# Designing a minibinder for a barstar domain

The target is a barstar (barnase inhibitor) domain-containing protein from Pseudoduganella plicata.

Target sequence: MPRVNGPGEFVGFVKSGVSSVDDLFAELDRALAFPWYFGGNWNAVSDCLRDFQWRQETEIALVHQDVPGIANDELVLYLEILIYCILDWKKDGTRRFAVFSPSSAKAVLREIC

Starting binder: MSKFEKFFKKAEKYLDGENSRIVGIIEKEENYVVMVKIDGYIVLTSVDKEQYKKIKKEYNKNQ

Co-folded model of the target and the binder:
Amino acid sequence: MPRVNGPGEFVGFVKSGVSSVDDLFAELDRALAFPWYFGGNWNAVSDCLRDFQWRQETEIALVHQDVPGIANDELVLYLEILIYCILDWKKDGTRRFAVFSPSSAKAVLREIC
Amino acid sequence: MSKFEKFFKKAEKYLDGENSRIVGIIEKEENYVVMVKIDGYIVLTSVDKEQYKKIKKEYNKNQ
């Protein structure tokens, strides 16, 4: 994959108006350029985020423009996956993963504390 | 400087001294994620154990 600009940074944007889990999977695939073999399920999302070998950037940001319009238990599962990936990347020590949520997500974020 | 570098620099400032922007802390085993409110976002990022101790002490005082 050819190098592009942004030395060591990659930003993926999850658009507003996501209204189903399948839409969220498609949006993550698009925003983070998941590999062609992405299967469109939670295990696949977790595996892709923890692997992330198709990109070479050392700083990755995943930005949510609103709270995805999916059931609360699916949101909690999504956030837990993201947190484990943040921690897994920290253990590796070579790359950093950060998650940006809108302030309106505060209530669901508190559920996972 | 990219806007994400500026954003991470701002987050580091809050981790170092101004913990009123810390809205949550997650501890899993000996690993730590903090939630920092910055410019309309809540940012989740990892911190090391020394940063966590400082943040937790000040966060508990502000509860």

Every structure and effect on binding described here is a computer prediction, not a measurement.

## The third strand and its surroundings

Problem: In round 1, what does I42S/L44W do on the binder's third strand?

Solution: Predicted affinity falls. Both positions keep their backbone hydrogen bonds to the target, and W44 reaches further, to target L79 and L82. However, S42 gives up isoleucine's packing against target S103, K106 and L109. That loss may outweigh the added bulk, though neither mutation is tested alone.

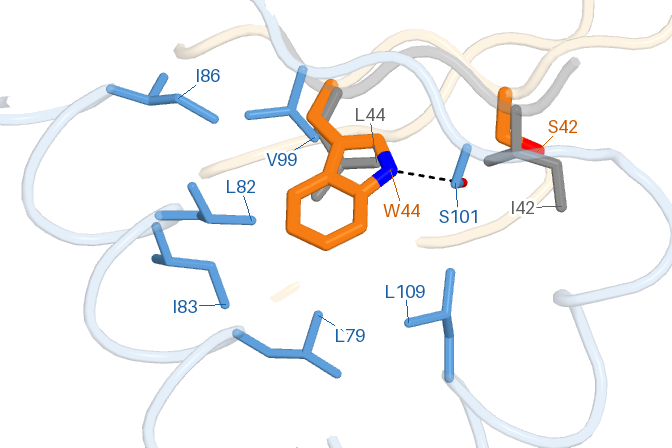
I42S/L44W near target I83, I86, V99 and L109, with old side chains gray, new ones orange and target residues blue. Here and below, any dashes link polar atoms that lie close in one sampled model; only those that persist from model to model count as bonds in the text.

Problem: Round 2 tries I42K alone. How does lysine fare?

Solution: It is predicted to be very harmful, and the binder can no longer be placed reliably. A positive charge probably suits neither the hydrophobic target L109 nor the positive target K106, both of which I42 touches.

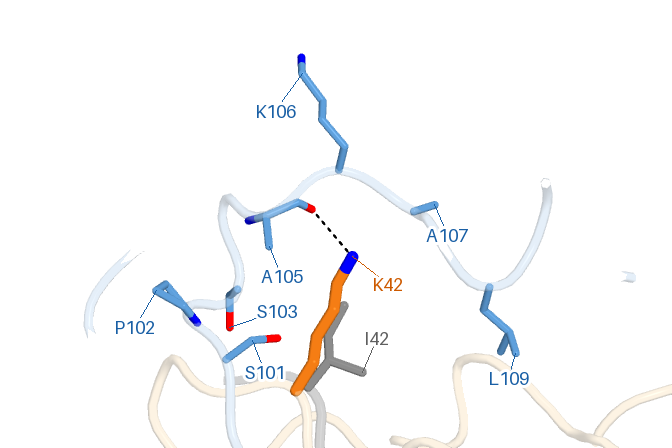
I42K near target S103, K106 and L109.

Problem: What follows from F4M/E5S/K28L/S46Q, spanning the first helix and two strands, in round 3?

Solution: Predicted affinity falls sharply, again without a dependable binding arrangement. Losing the F4 ring, which covers target V11, A61, V63 and F100, is one possible cause among four.

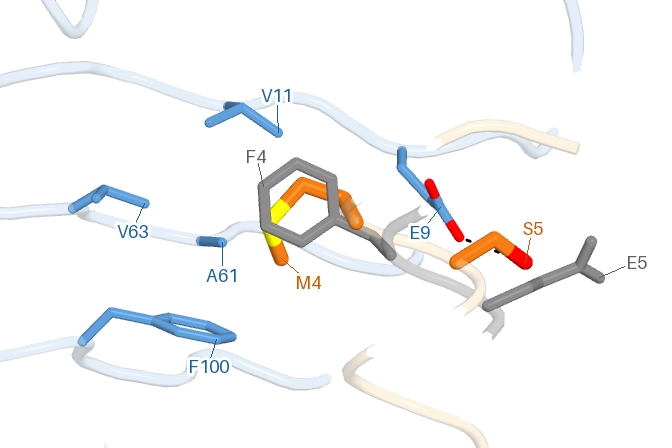
F4M/E5S near target E9, V11, V63 and F100.

Problem: Does E5P/L44I, in the first helix and third strand, change anything in round 4?

Solution: It outperforms the start in silico and becomes the current lead. Binder E5 sits near the equally negative target E9, whereas uncharged P5 rests against target E9 and E59. I44 keeps the backbone bond to target V99 and trades contact with target I83 for I86 and V99. Charge relief and a better hydrophobic fit could each contribute.

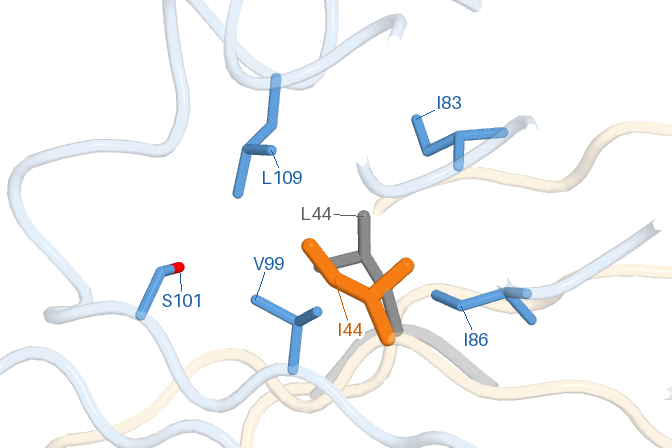
L44I near target I83, I86, V99 and L109.

## The loops, first helix and outer strands

Problem: Round 5 reverses a loop charge with R21D. What happens?

Solution: Predicted affinity rises, and D21 joins the current lead. Neither residue touches the target consistently. Elsewhere, binder F4 gains target F13 and binder F8 gains target A61, so the effect seems indirect.

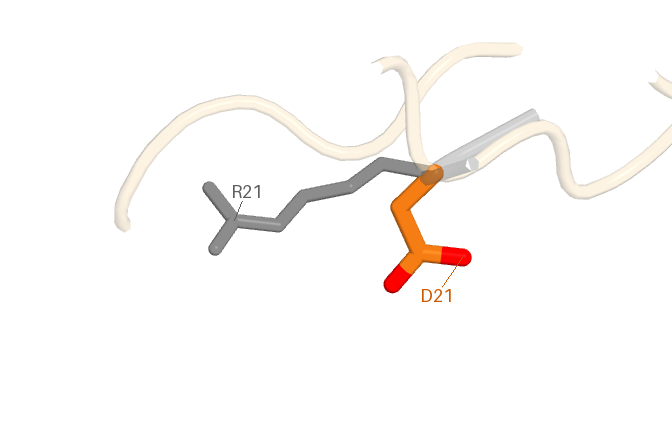
R21D, with no target residue close enough to show.

Problem: How does F4I/F8V/V23S/N31R, in the first helix and first two strands, compare in round 6?

Solution: It underperforms the current lead in silico. Binder F8 has broad contact with target E9, E59, A61, R96 and their neighbors, while the smaller V8 only grazes E59. S23 loses a hydrogen bond to target R110. R31 forms a salt bridge with target D88 but approaches the positive target K91. The shrunken helix contact is a plausible culprit.

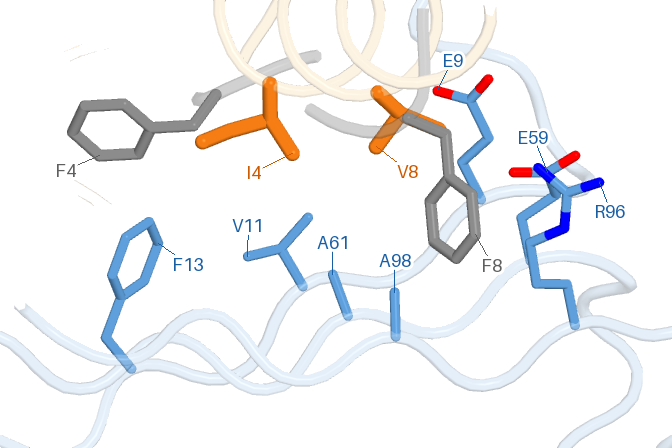
F4I/F8V near target V11, F13, E59 and R96.

Problem: What does round 7's K28H/N31Q do on the first two strands?

Solution: The pair is predicted to be harmless but no help, and is not kept. H28 lies against target L87 as lysine does, and Q31 turns a glancing contact with target K91 into a closer one. These positions appear tolerant.

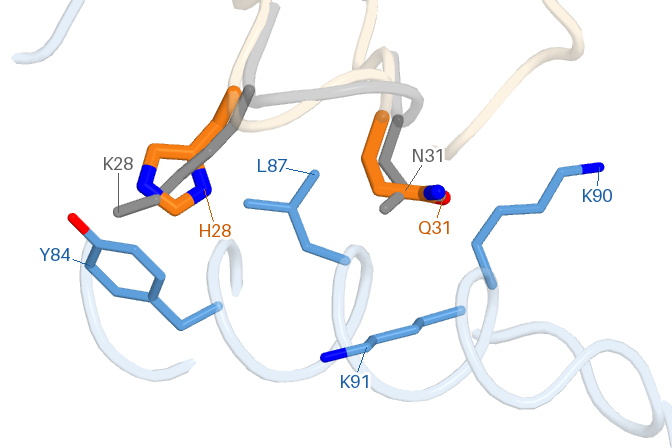
K28H/N31Q near target L87 and K91.

## The strand pairing and the helix beside it

Problem: In round 8, how do the binder's strands take G24R/Y41E/I42L/T45V?

Solution: Predicted affinity drops. E41 lacks tyrosine's packing on target V63 and F100. L42 keeps target L109 but loses S103 and K106, and V45 cannot make threonine's hydrogen bond to the backbone of target F97. R24, like glycine, hardly reaches target C113. Several losses along the third strand may add up.

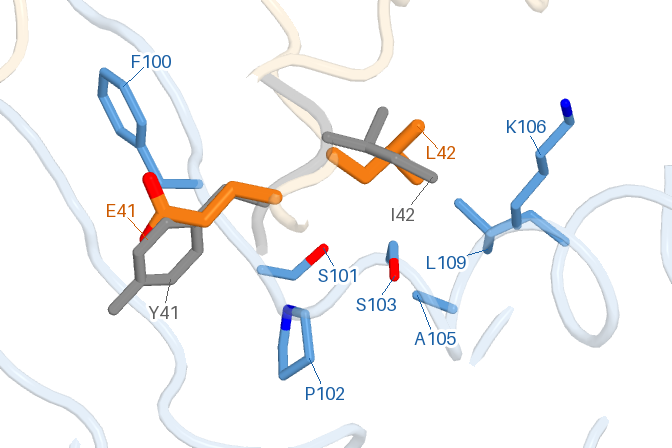
Y41E/I42L near target F100, S103, K106 and L109.

Problem: Round 9 brings F7W/V43T to the first helix and third strand. What results?

Solution: The pair is predicted to be harmful. W7 retains target F100 and adds A98, but loses phenylalanine's contacts with target E9, V11, F13 and V63. T43 still meets target F100, now with a more polar side chain. The larger ring may shift the helix, since binder F8 also loses contacts.

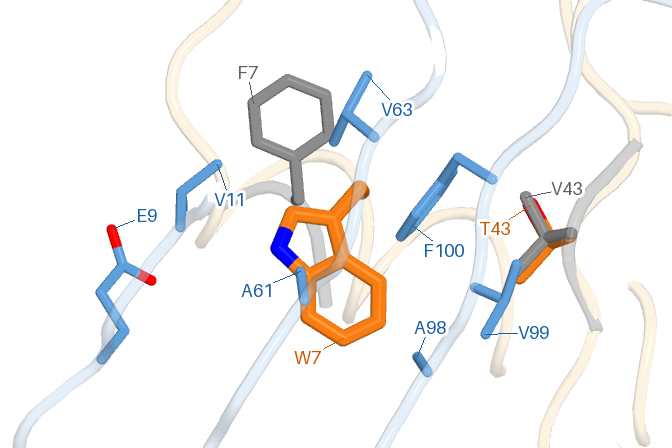
F7W/V43T near target V11, A98 and F100.

Problem: What comes of K37F/D48R, on the second strand and a loop, in round 10?

Solution: Predicted affinity holds steady, so the current lead stays. F37 adds packing against target S103 and K106, but the nearby backbone bond between binder G40 and target S103 disappears, perhaps canceling the gain. Position 48 only skims target K90 with either charge.

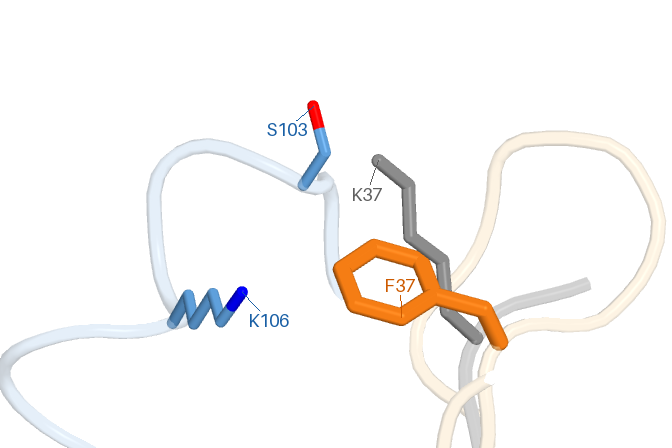
K37F near target S103 and K106.

Problem: How does round 11's P5A/I44L/S46D/Q63M, from first helix to tail, perform?

Solution: It underperforms badly in silico, although D46 forms salt bridges with target K90 and R96. L44 swaps target I86 and V99 back for I83, and binder F7 loses target E9, V11 and F13. Binder positions 5 and 63 remain marginal contacts. The new charge pairs apparently cannot offset the other changes.

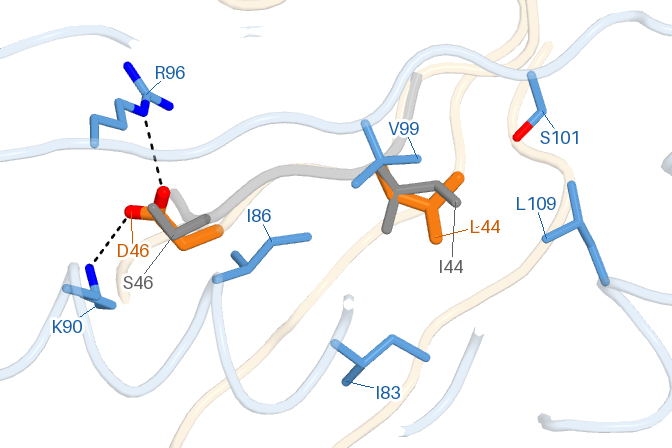
I44L/S46D near target I86, K90, R96 and V99.

## The first helix and the sheet's margins

Problem: In round 12, what does K6P/F8R/G24A/N31Q do across the first helix and first two strands?

Solution: Predicted affinity declines. P6 loses a backbone hydrogen bond to target E9, and proline may distort the helix here. R8 touches target E59 but lies near the like-charged target R96. A24 and Q31 make closer contact with target C113 and L87, respectively, without rescuing the design.

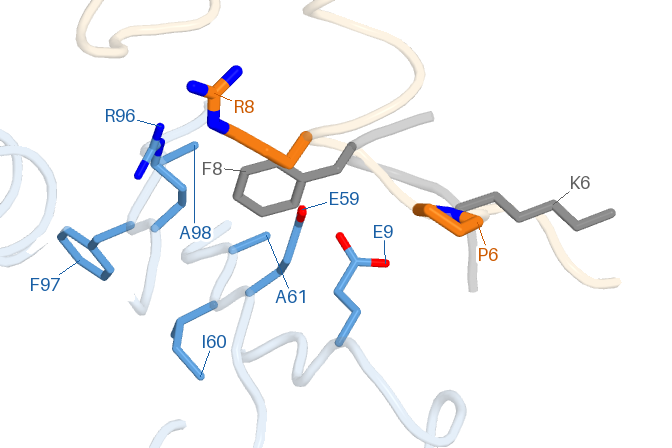
K6P/F8R near target E9, E59 and R96.

Problem: Round 13 tests S46A on the third strand. Does the hydroxyl matter?

Solution: The mutation is predicted to be harmless, and the current lead is unchanged. Alanine still meets target K90, though a backbone bond to target R96 goes. The hydroxyl seems dispensable.

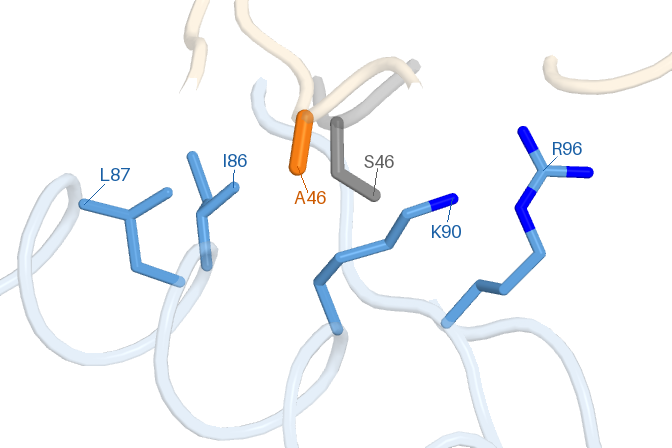
S46A near target K90 and R96.

Problem: What does round 14's K3N/F8R/K28H/S46A do at the binder's N-terminal end and strands?

Solution: It outperforms the current lead in silico, and all four mutations carry forward. R8 now replaces phenylalanine's broad packing with salt bridges to target E9 and E59, plus contact with target F100. H28 and A46 keep target L87 and K90, and position 3 still makes no lasting contact. Binder F4 adds target V11 and A61. Given round 12, arginine's value probably depends on its neighbors and placement, and it cannot take sole credit.

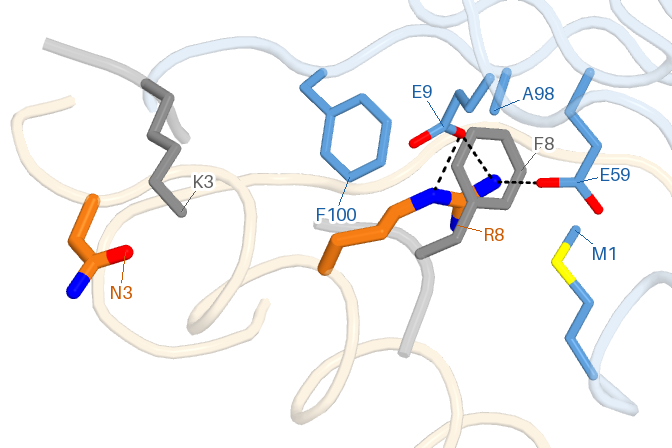
K3N/F8R near target E9, E59 and F100, with the old binder overlaid on the new pose.

Problem: How does V34I, one extra carbon on the second strand, fare in round 15?

Solution: Predicted affinity falls steeply. Neither residue stays in contact with the target, yet binder R8 loses target F100 and binder F4 loses target F13. Direct contacts do not explain this, though isoleucine may disturb the binder's own packing.

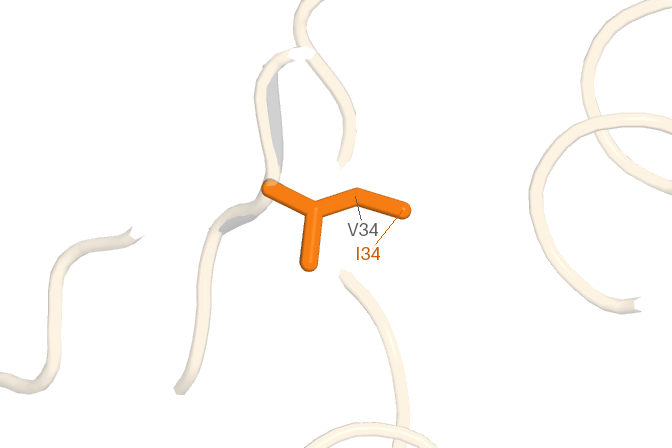
V34I, with no target residue close enough to show.

Problem: In round 16, what is the effect of F4W/A46Q on the first helix and third strand?

Solution: The design ties with the current lead in silico and is not adopted. W4 covers most of phenylalanine's patch, losing target F13 but hydrogen-bonding to target E9. Q46 exchanges target K90 for hydrogen bonds to the backbone of target I86 and L87. These look like even trades.

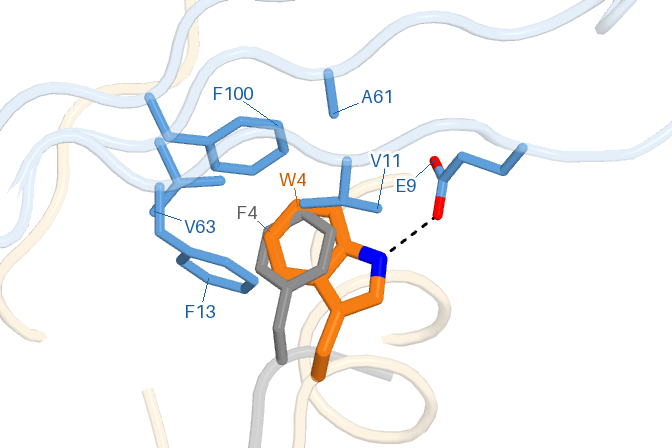
F4W near target E9, V11, V63 and F100.

Problem: What do the loop mutations G17F/D39A do in round 17?

Solution: They are predicted to be very harmful. Neither position holds the target before or after, but binder Y41 loses target S101 and P102. Glycine and aspartate often support turns, so altered loop shape is a possible cause.

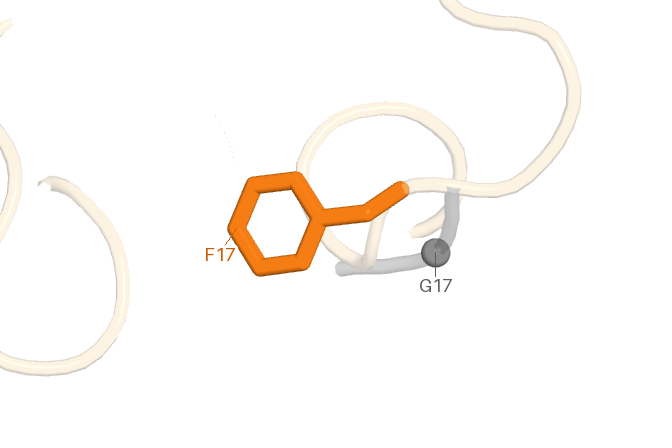
G17F, with no target residue close enough to show.

## What this target wants

The best design comes from round 14 and carries K3N/E5P/F8R/R21D/K28H/L44I/S46A. Its interface is modelled with confidence, and it far outperforms the start in silico.

Final binder: MSNFPKFRKKAEKYLDGENSDIVGIIEHEENYVVMVKIDGYIVITAVDKEQYKKIKKEYNKNQ

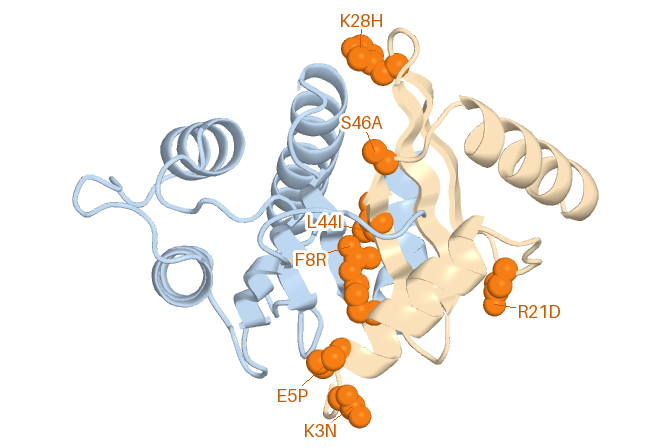
The final complex, with the target pale blue, the binder pale orange and mutated side chains as orange spheres.

The predictions favor a binder strand whose backbone pairs with target V99, S101 and S103 through binder positions 44, 42 and 40. Branched hydrophobic side chains suit it, with I42 against target K106 and L109, and I44 against target I86, V99 and L109. Binder V33 and M35 extend that nonpolar surface.

On the helix, the predictions favor an aromatic residue at binder position 4 over target V11, A61 and V63, with binder F7 and V43 on target F100. Near the acidic target E9 and E59, the best design has an uncharged position 5 and an arginine at 8, both introduced alongside other mutations. Binder positions 28, 31 and 46 allow some variety.

The clearest changes to avoid are I42K and V34I, with G17F/D39A also strongly disfavored as a pair. Residues away from the target deserve care, as the predicted gain from R21D also shows, and added salt bridges alone do not assure higher predicted affinity.